The target is excinuclease ABC subunit C from Algoriphagus, or possibly one domain of it.

Target sequence: MPCYFYILYSTKLDKFYVGHTCEDLGERVRKHLTNHQGFTSKAKDWELVYFEEYNDKKEAFSRERQVKSWKSKKRIKELIESKS

Starting binder sequence: ESMAERLIRLVAEAQDSSNEYIAELFSGLDYLYDEAEREGDEELADEIMTAMMDAIDIMLDRQ

This is the structural model for those sequences.
């Protein structure tokens, strides 16, 4: 069952979010876009801009932790551009 | 340890916590996000937003 490391971007906030999931990636993105807690969300324009597929959850989670540790929009942009 | 740093850490440890508790962490972070933005502390605001989205992901995984 595939798992994913993924990056969302909000133009409104100019911020990235990094996560992982082992559910269908389209469904996870849809849940963020239709967040039932909209009154507590700072933005509803989150967009999937990057993903990597992994065979298990531990690998996807490890990648998420690695990229979160960068604390650098510049490095995240470079990662996204390396795949485009 | 600031309150923002504490709440960020608590979300990182919240994988097994109740949705009610996680929602309380989110609410505190929501308030602190506005403060960080008002103070121009963009690095802290980025960390708070990440924790808020992590809290949402935890609760989404429980459906």
């Amino acid at each position: 069952m595939p798992c994913y490391f993924y990056i969302l971007y909000s133009t409104k906030l100019d911020k990235f979010y990094v996560g992982h999931t082992c559910e269908d990636l389209g469904e996870r993105v849809r849940k963020h876009l239709t967040n039932h807690q909209g009154f507590t969300s700072k933005a509803k324009d989150w967009e999937l801009v990057y993903f990597e597929e992994y065979n298990d959850k531990k690998e996807a989670f490890s990648r998420e932790r690695q990229v979160k540790s960068w604390k650098s929009k510049k490095r995240i942009k470079e990662l996204i551009e390396s795949k485009s | 340890e600031s309150m923002a740093e504490r709440l960020i850490r608590l979300v990182a440890e919240a994988q097994d916590s109740s949705n009610e508790y996680i929602a309380e962490l989110f609410s505190g972070l929501d308030y602190l996000y506005d403060e960080a933005e008002r103070e121009g502390d963009e690095e802290l605001a980025d960390e708070i937003m990440t924790a808020m989205m992590d809290a949402i992901d935890i609760m989404l995984d429980r459906q």

All structures and binding effects described here are computed by models and have not been measured in experiments.

What happens when the binder's third helix receives the replacement M to Q at position 53? Predicted affinity falls sharply. M53 rests against the target's Y17, H32 and W46, and with glutamine there the model cannot place the binder reliably. In this pose, a polar amide seems a poor substitute for a greasy side chain among aromatic rings. The starting design remains the parent sequence, the one from which each new mutant is made.

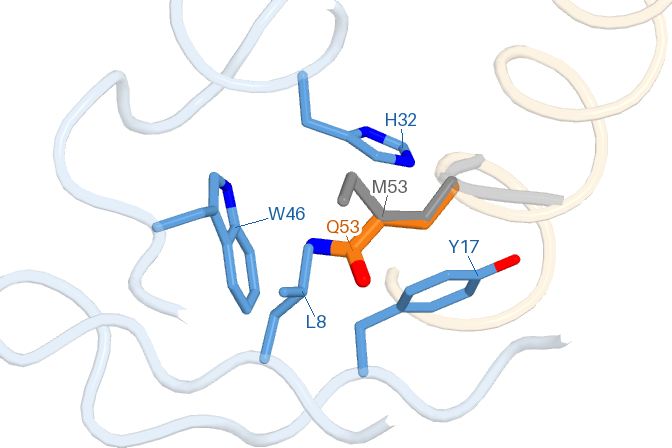
M to Q at binder position 53, laid onto the earlier pose near target L8, Y17, H32 and W46, with the old side chain gray, the new one orange and target residues blue. In every panel, a dashed line is a polar contact in that particular model; the description keeps to bonds found in a majority of the models.

How does a mutant with E to W at position 47 and M to H at position 49 fare? It scores below the parent sequence. E47 only grazes the target's K71, whereas M49 lies against target K15, K42 and W46. No dependable pose emerges for the mutant. Losing methionine's flexible, nonpolar contact could be the cause, but the two replacements cannot be judged separately.

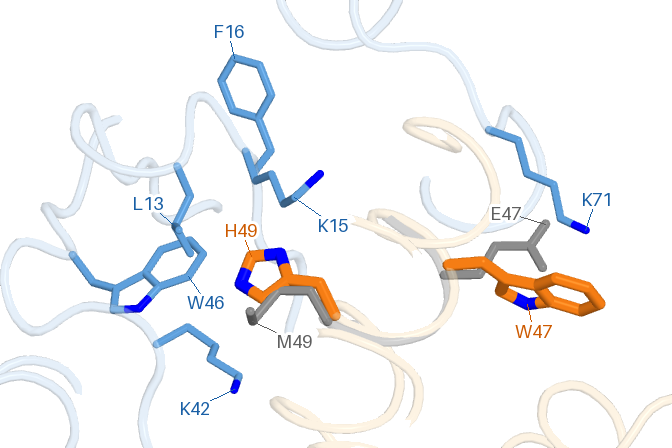
E to W at 47 and M to H at 49, laid onto the earlier pose near target K15, K42, W46 and K71.

What is the effect of D to I at position 46, also in the third helix? The predicted effect is negative. D46 forms a salt bridge with the target's K15, which isoleucine cannot do, and the mutant's placement becomes uncertain. The charge pair probably helps to hold the starting pose.

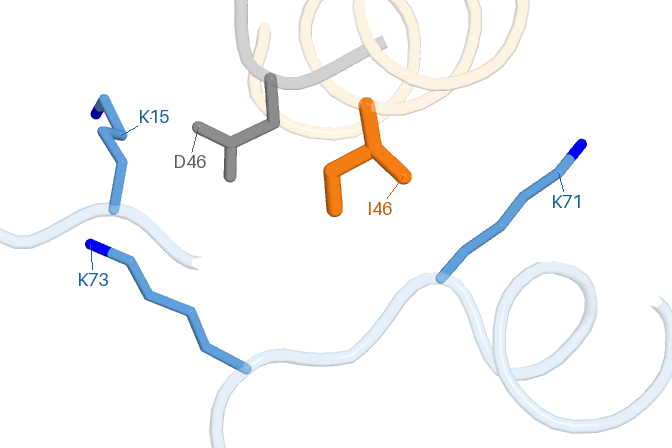
D to I at 46, with target K15, K71 and K73.

How do T to F at position 50 and I to D at position 56 work together? Predicted affinity rises, and this mutant becomes the parent sequence. F50 lies against the target's K68, as threonine did, but offers a broader nonpolar face to the lysine's long chain. I56 only brushed target H32 and N35, while D56 sits against Y17 and G38 and hydrogen bonds to the backbone of F39.

The pose also shifts. Binder Y33 and M52 now meet target F39 and binder F26 meets G38, while the salt bridges from binder D34 to target K42 and from binder E42 to target K73 are lost. Either replacement, or both, could account for the gain.

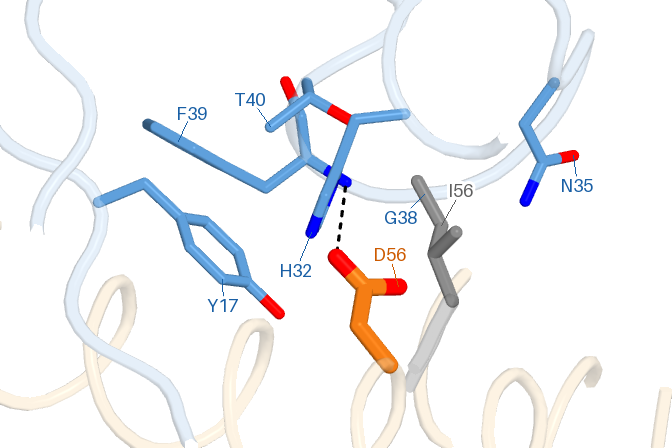
I to D at 56, with target Y17, H32, N35, G38, F39 and T40.

What follows from E to D at position 37, in the second helix, with L to V at position 60, in the third? The mutant is expected to be a much weaker binder. In the parent sequence, E37 pairs with the target's K15, and L60 nestles against target R28, K31 and H32. Both replacements keep the chemistry but shorten the side chain, so lost reach is a plausible cause. The model settles on no trustworthy pose that could confirm it.

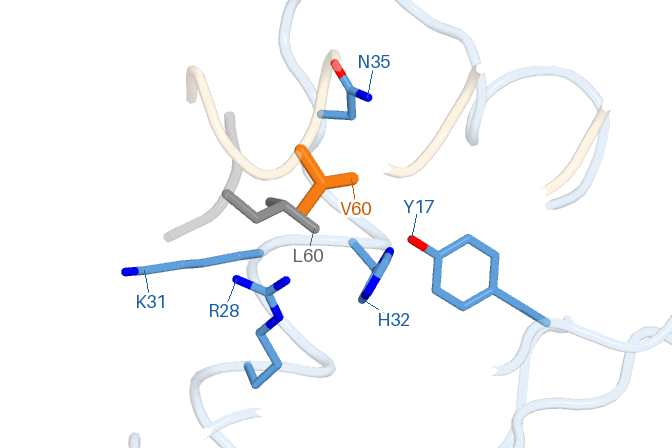
L to V at 60, with target Y17, R28, K31, H32 and N35.

What does D to K at position 56 do? It is predicted to be very harmful, and the binder can no longer be positioned with confidence. Aspartate can accept a hydrogen bond from the backbone of the target's F39 while fitting beside Y17 and G38. Lysine cannot accept that bond, is longer, and brings positive charge to a surface already rich in it. Any of these differences could matter.

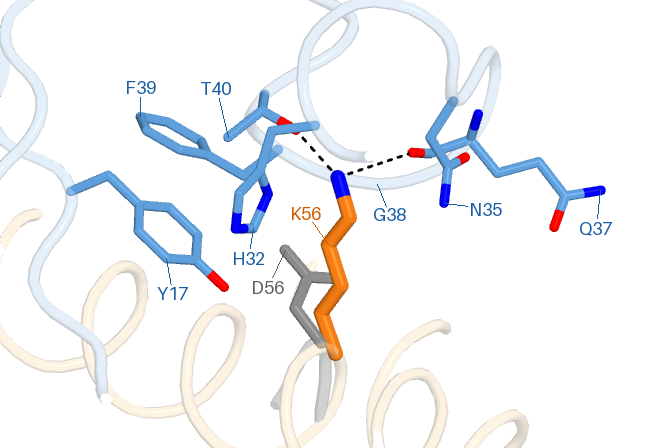
D to K at 56, with target Y17, H32, G38 and F39.

Where does the binder stand with Y to H at position 33, in the second helix, and Q to A at position 63, in the terminal loop? Predicted affinity falls. Y33 leans on the target's F39 and K42, but the smaller histidine only skims K15. A63 keeps the hydrogen bond to target K31, which comes from the binder's backbone. This points to the lost tyrosine packing as the likelier cause, although binder L60 also loses touch with K31.

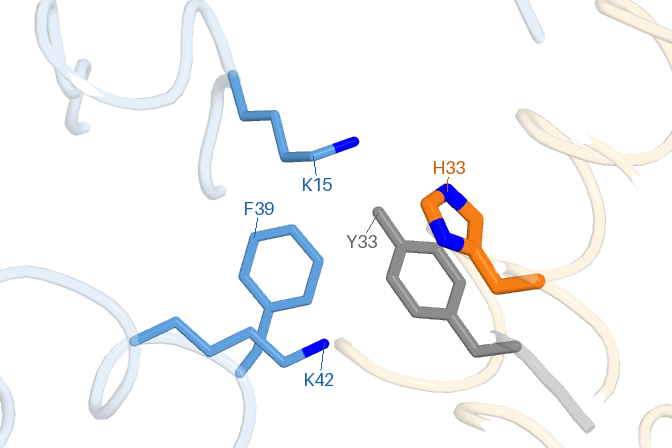
Y to H at 33, with target K15, F39 and K42.

What comes of D to Y at position 34 together with M to W at position 53? This mutant scores below the parent sequence. D34 is only marginally near the target's K42, and Y34 finds no lasting partner. W53 keeps methionine's contacts with target Y17, F39 and K68, adds F16 and V18, and hydrogen bonds through its backbone to Y17. These richer contacts do not explain the decline, which may come from either replacement.

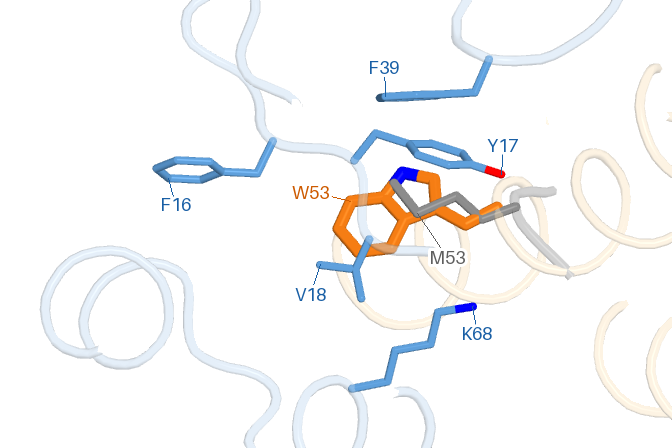
M to W at 53, with target F16, Y17, V18, F39 and K68.

How does the binder respond to F to I at position 26, in the second helix, and L to K at position 60? The predicted effect is strongly negative. F26 covers the target's G38 and F39, while isoleucine reaches only G38. K60 trades leucine's snug fit on target R28, K31 and H32 for glancing contacts, and may be repelled by those basic residues. The pose moves, and binder D30 switches its salt bridge from target K42 to K15. Both positions lose packing, so both may contribute.

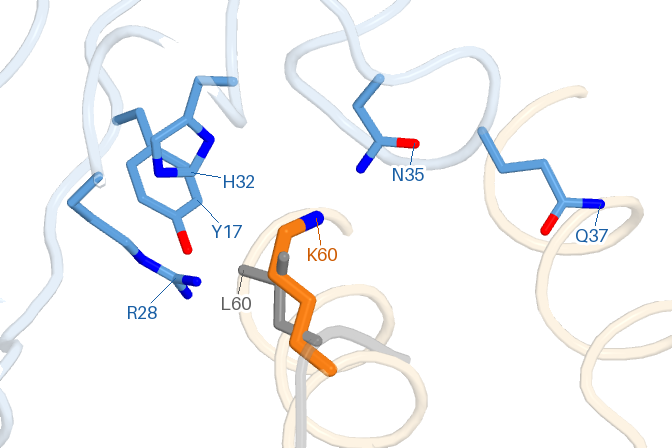
L to K at 60, with the old binder laid onto the new pose near target Y17, R28, H32, N35 and Q37.

What is the result of D to E at position 57, in the third helix? The mutant is expected to be a stronger binder, and it takes over as the parent sequence. D57 hydrogen bonds to the target's Y17, whereas E57 bonds to both the backbone and the side chain of H20, on a target strand. The charge is unchanged and remains near the target's negative E64, so the benefit probably comes from the reach of one extra carbon. Nearby, binder M53 gains contact with target V18 and binder D56 with F39.

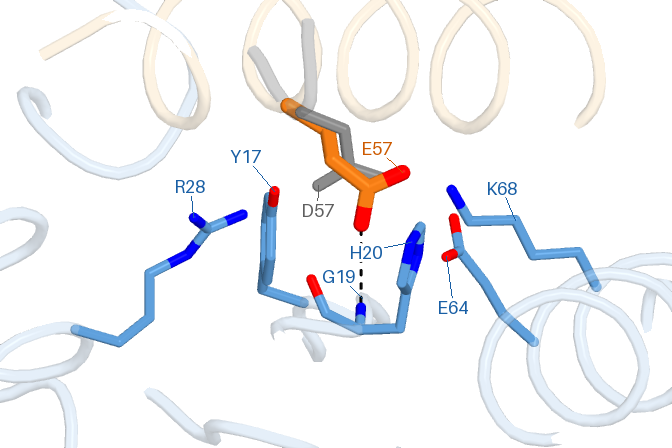
D to E at 57, with target Y17, G19, H20, R28, E64 and K68.

What about L to F at position 60? Predicted affinity falls. Leucine now lies on the target's R28 and H32, while phenylalanine lies on R28 and K31, and binder Q63 loses its hold on K31. The rigid ring may fit less well here and displace the end of the binder.

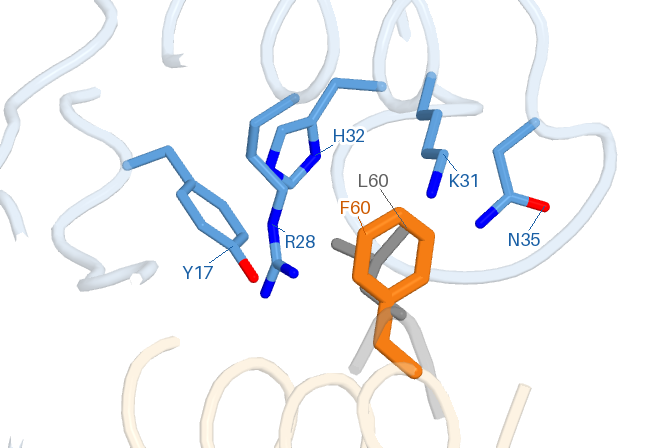
L to F at 60, with target Y17, R28, K31, H32 and N35.

What happens with F to A at position 50 and D to T at position 61? The pair is predicted to be harmful. F50 rests on the target's K68 and K71, and alanine retains just a trace of contact with K68. Neutral T61 gives up the salt bridge that D61 makes with target R28. Nonpolar packing and a charge pair vanish together, so their shares of the loss are unknown.

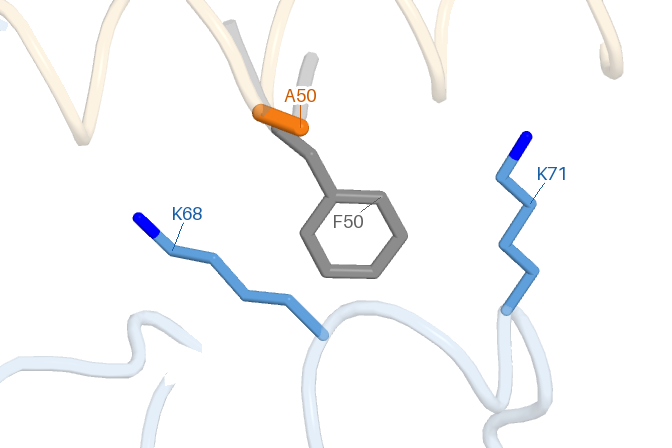
F to A at 50, with target K68 and K71.

How does M to L at position 53 compare? It scores below the parent sequence. Leucine still touches the target's Y17, F39 and K68 but misses V18. Being shorter and branched, it probably cannot extend along the target strand as methionine does.

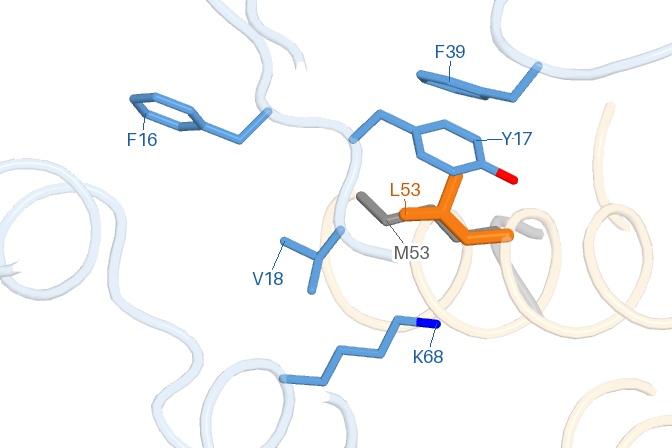
M to L at 53, with target F16, Y17, V18, F39 and K68.

What does F to L at position 26 bring? The predicted effect is negative. Like isoleucine before it, leucine keeps the target's G38 and loses F39, and binder E57 also loses its bond to the backbone of target H20. With no second replacement involved, this suggests that position 26 needs the breadth of an aromatic ring to span both residues.

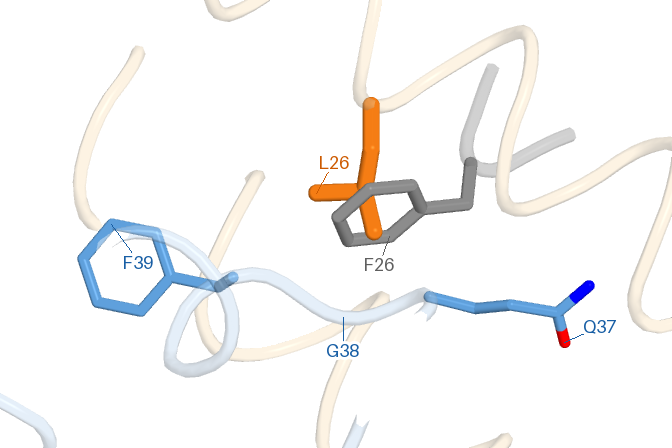
F to L at 26, with target Q37, G38 and F39.

How does the binder do with M to W at position 49? This mutant is expected to be a weaker binder. M49 now touches the target's F39. Tryptophan keeps that contact, adds target K15, K42 and W46, and hydrogen bonds to the backbone of F16. Binder F26 loses contact with target G38, so the bulky ring may disturb the fit elsewhere, but the contacts offer no clear explanation.

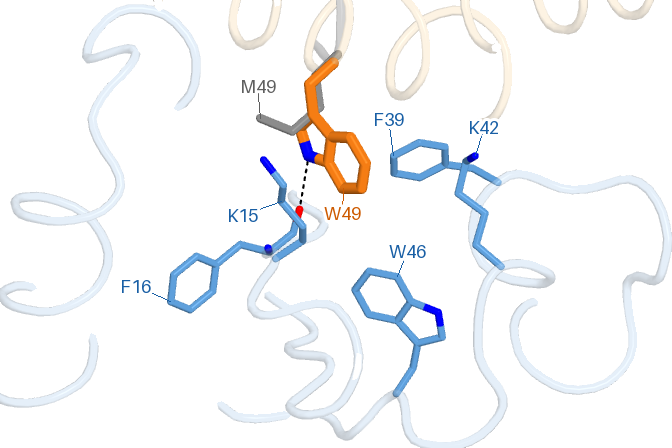
M to W at 49, with target K15, F16, F39, K42 and W46.

What does M to Q at position 53 do in the present parent sequence, which carries F50, D56 and E57? Predicted affinity rises sharply, and the mutant becomes the new parent sequence. Q53 keeps methionine's packing on the target's Y17 and F39, and exchanges its packing on V18 and K68 for hydrogen bonds to the backbone of F16 and V18. An amide can both donate and accept, which suits the exposed edge of a strand.

The same replacement was predicted to be very harmful in the starting design, where position 53 faced target Y17, H32 and W46. The intervening replacements and the shifted pose have presumably brought the strand's backbone within reach.

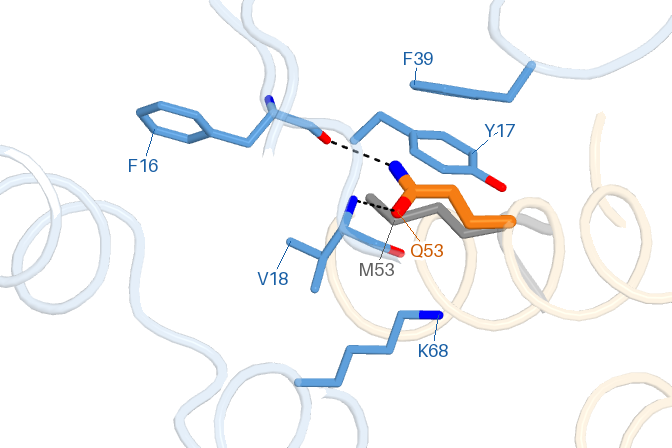
M to Q at 53, with target F16, Y17, V18, F39 and K68.

What is the effect of Q to E at position 63? It is predicted to be harmless, scoring about level with the parent sequence, which is retained. Both residues hydrogen bond to the target's K31 through their own backbone, as alanine did. The added negative charge forms no salt bridge, so the side chain seems to matter little.

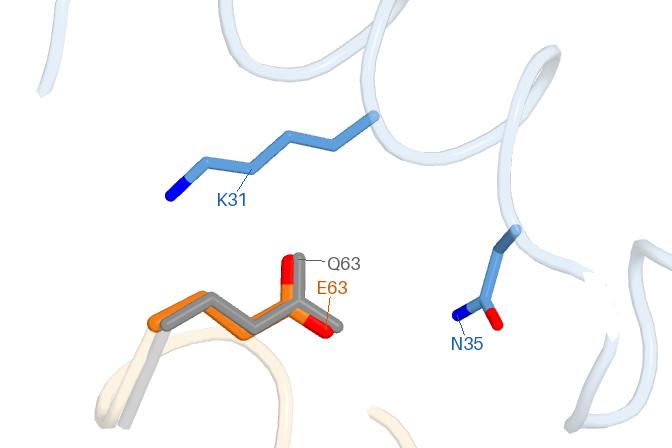
Q to E at 63, with target K31 and N35.

How do F to R at position 26 and L to V at position 60 fare? The mutant scores far below the parent sequence. R26 touches the target's G38 and hydrogen bonds to its backbone, but loses F39. V60 scarcely reaches target R28, on which leucine rests, and binder Q63 loses its bond to K31. The new hydrogen bond apparently cannot offset the lost packing, though neither replacement is isolated here.

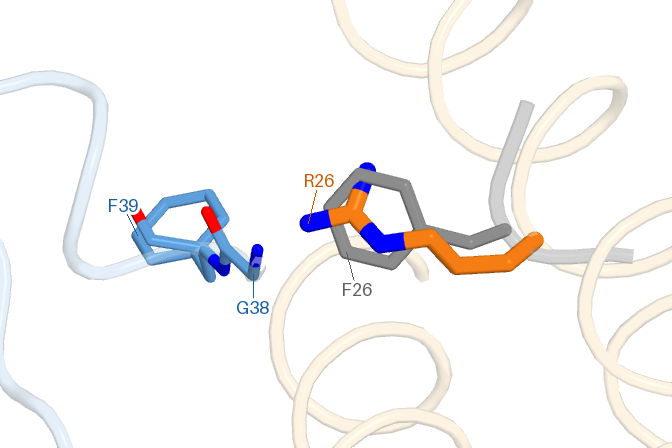
F to R at 26, with target G38 and F39.

The best design overall carries T to F at position 50, M to Q at position 53, I to D at position 56 and D to E at position 57. It is expected to be a much stronger binder than the starting design, and its interface is modelled with confidence.

Final binder sequence: ESMAERLIRLVAEAQDSSNEYIAELFSGLDYLYDEAEREGDEELADEIMFAMQDADEIMLDRQ

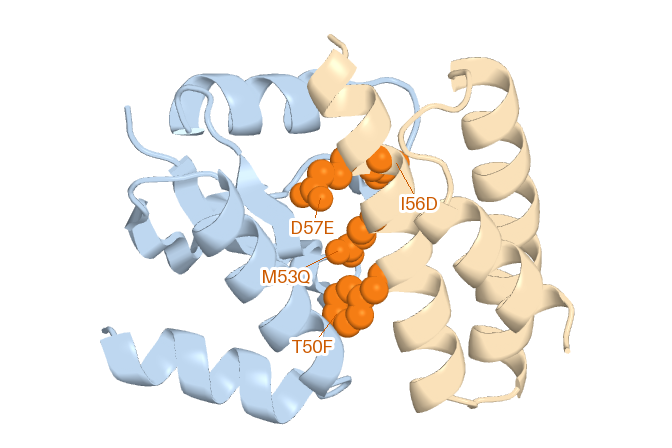
The final complex, with the target pale blue, the binder pale orange and the side chains that differ from the start as orange spheres.

The predictions favor a binder whose third helix offers precisely placed polar groups to the target's backbone: glutamine at 53 for F16 and V18, aspartate at 56 for F39, and glutamate at 57 for H20. The glutamine is favored only with the other retained replacements in place. Around these, the models prefer aromatic rings at 26 and 33 and methionine at 49, which join binder M52 in enclosing target F39. They also favor leucine at 60 against target R28, and phenylalanine at 50 against V18 and K68, although position 50 is never varied alone. Acidic binder residues at 30, 37, 47, 54 and 61 pair with the target's lysines and arginines, while position 63 appears tolerant.

The predictions argue against lysine at 56, against giving up the ring at 26, and against changing the size or charge of the side chain at 60. Tryptophan at 49, or at 53 alongside tyrosine at 34, adds contacts yet lowers predicted affinity, so a well-placed side chain is favored over a merely larger one.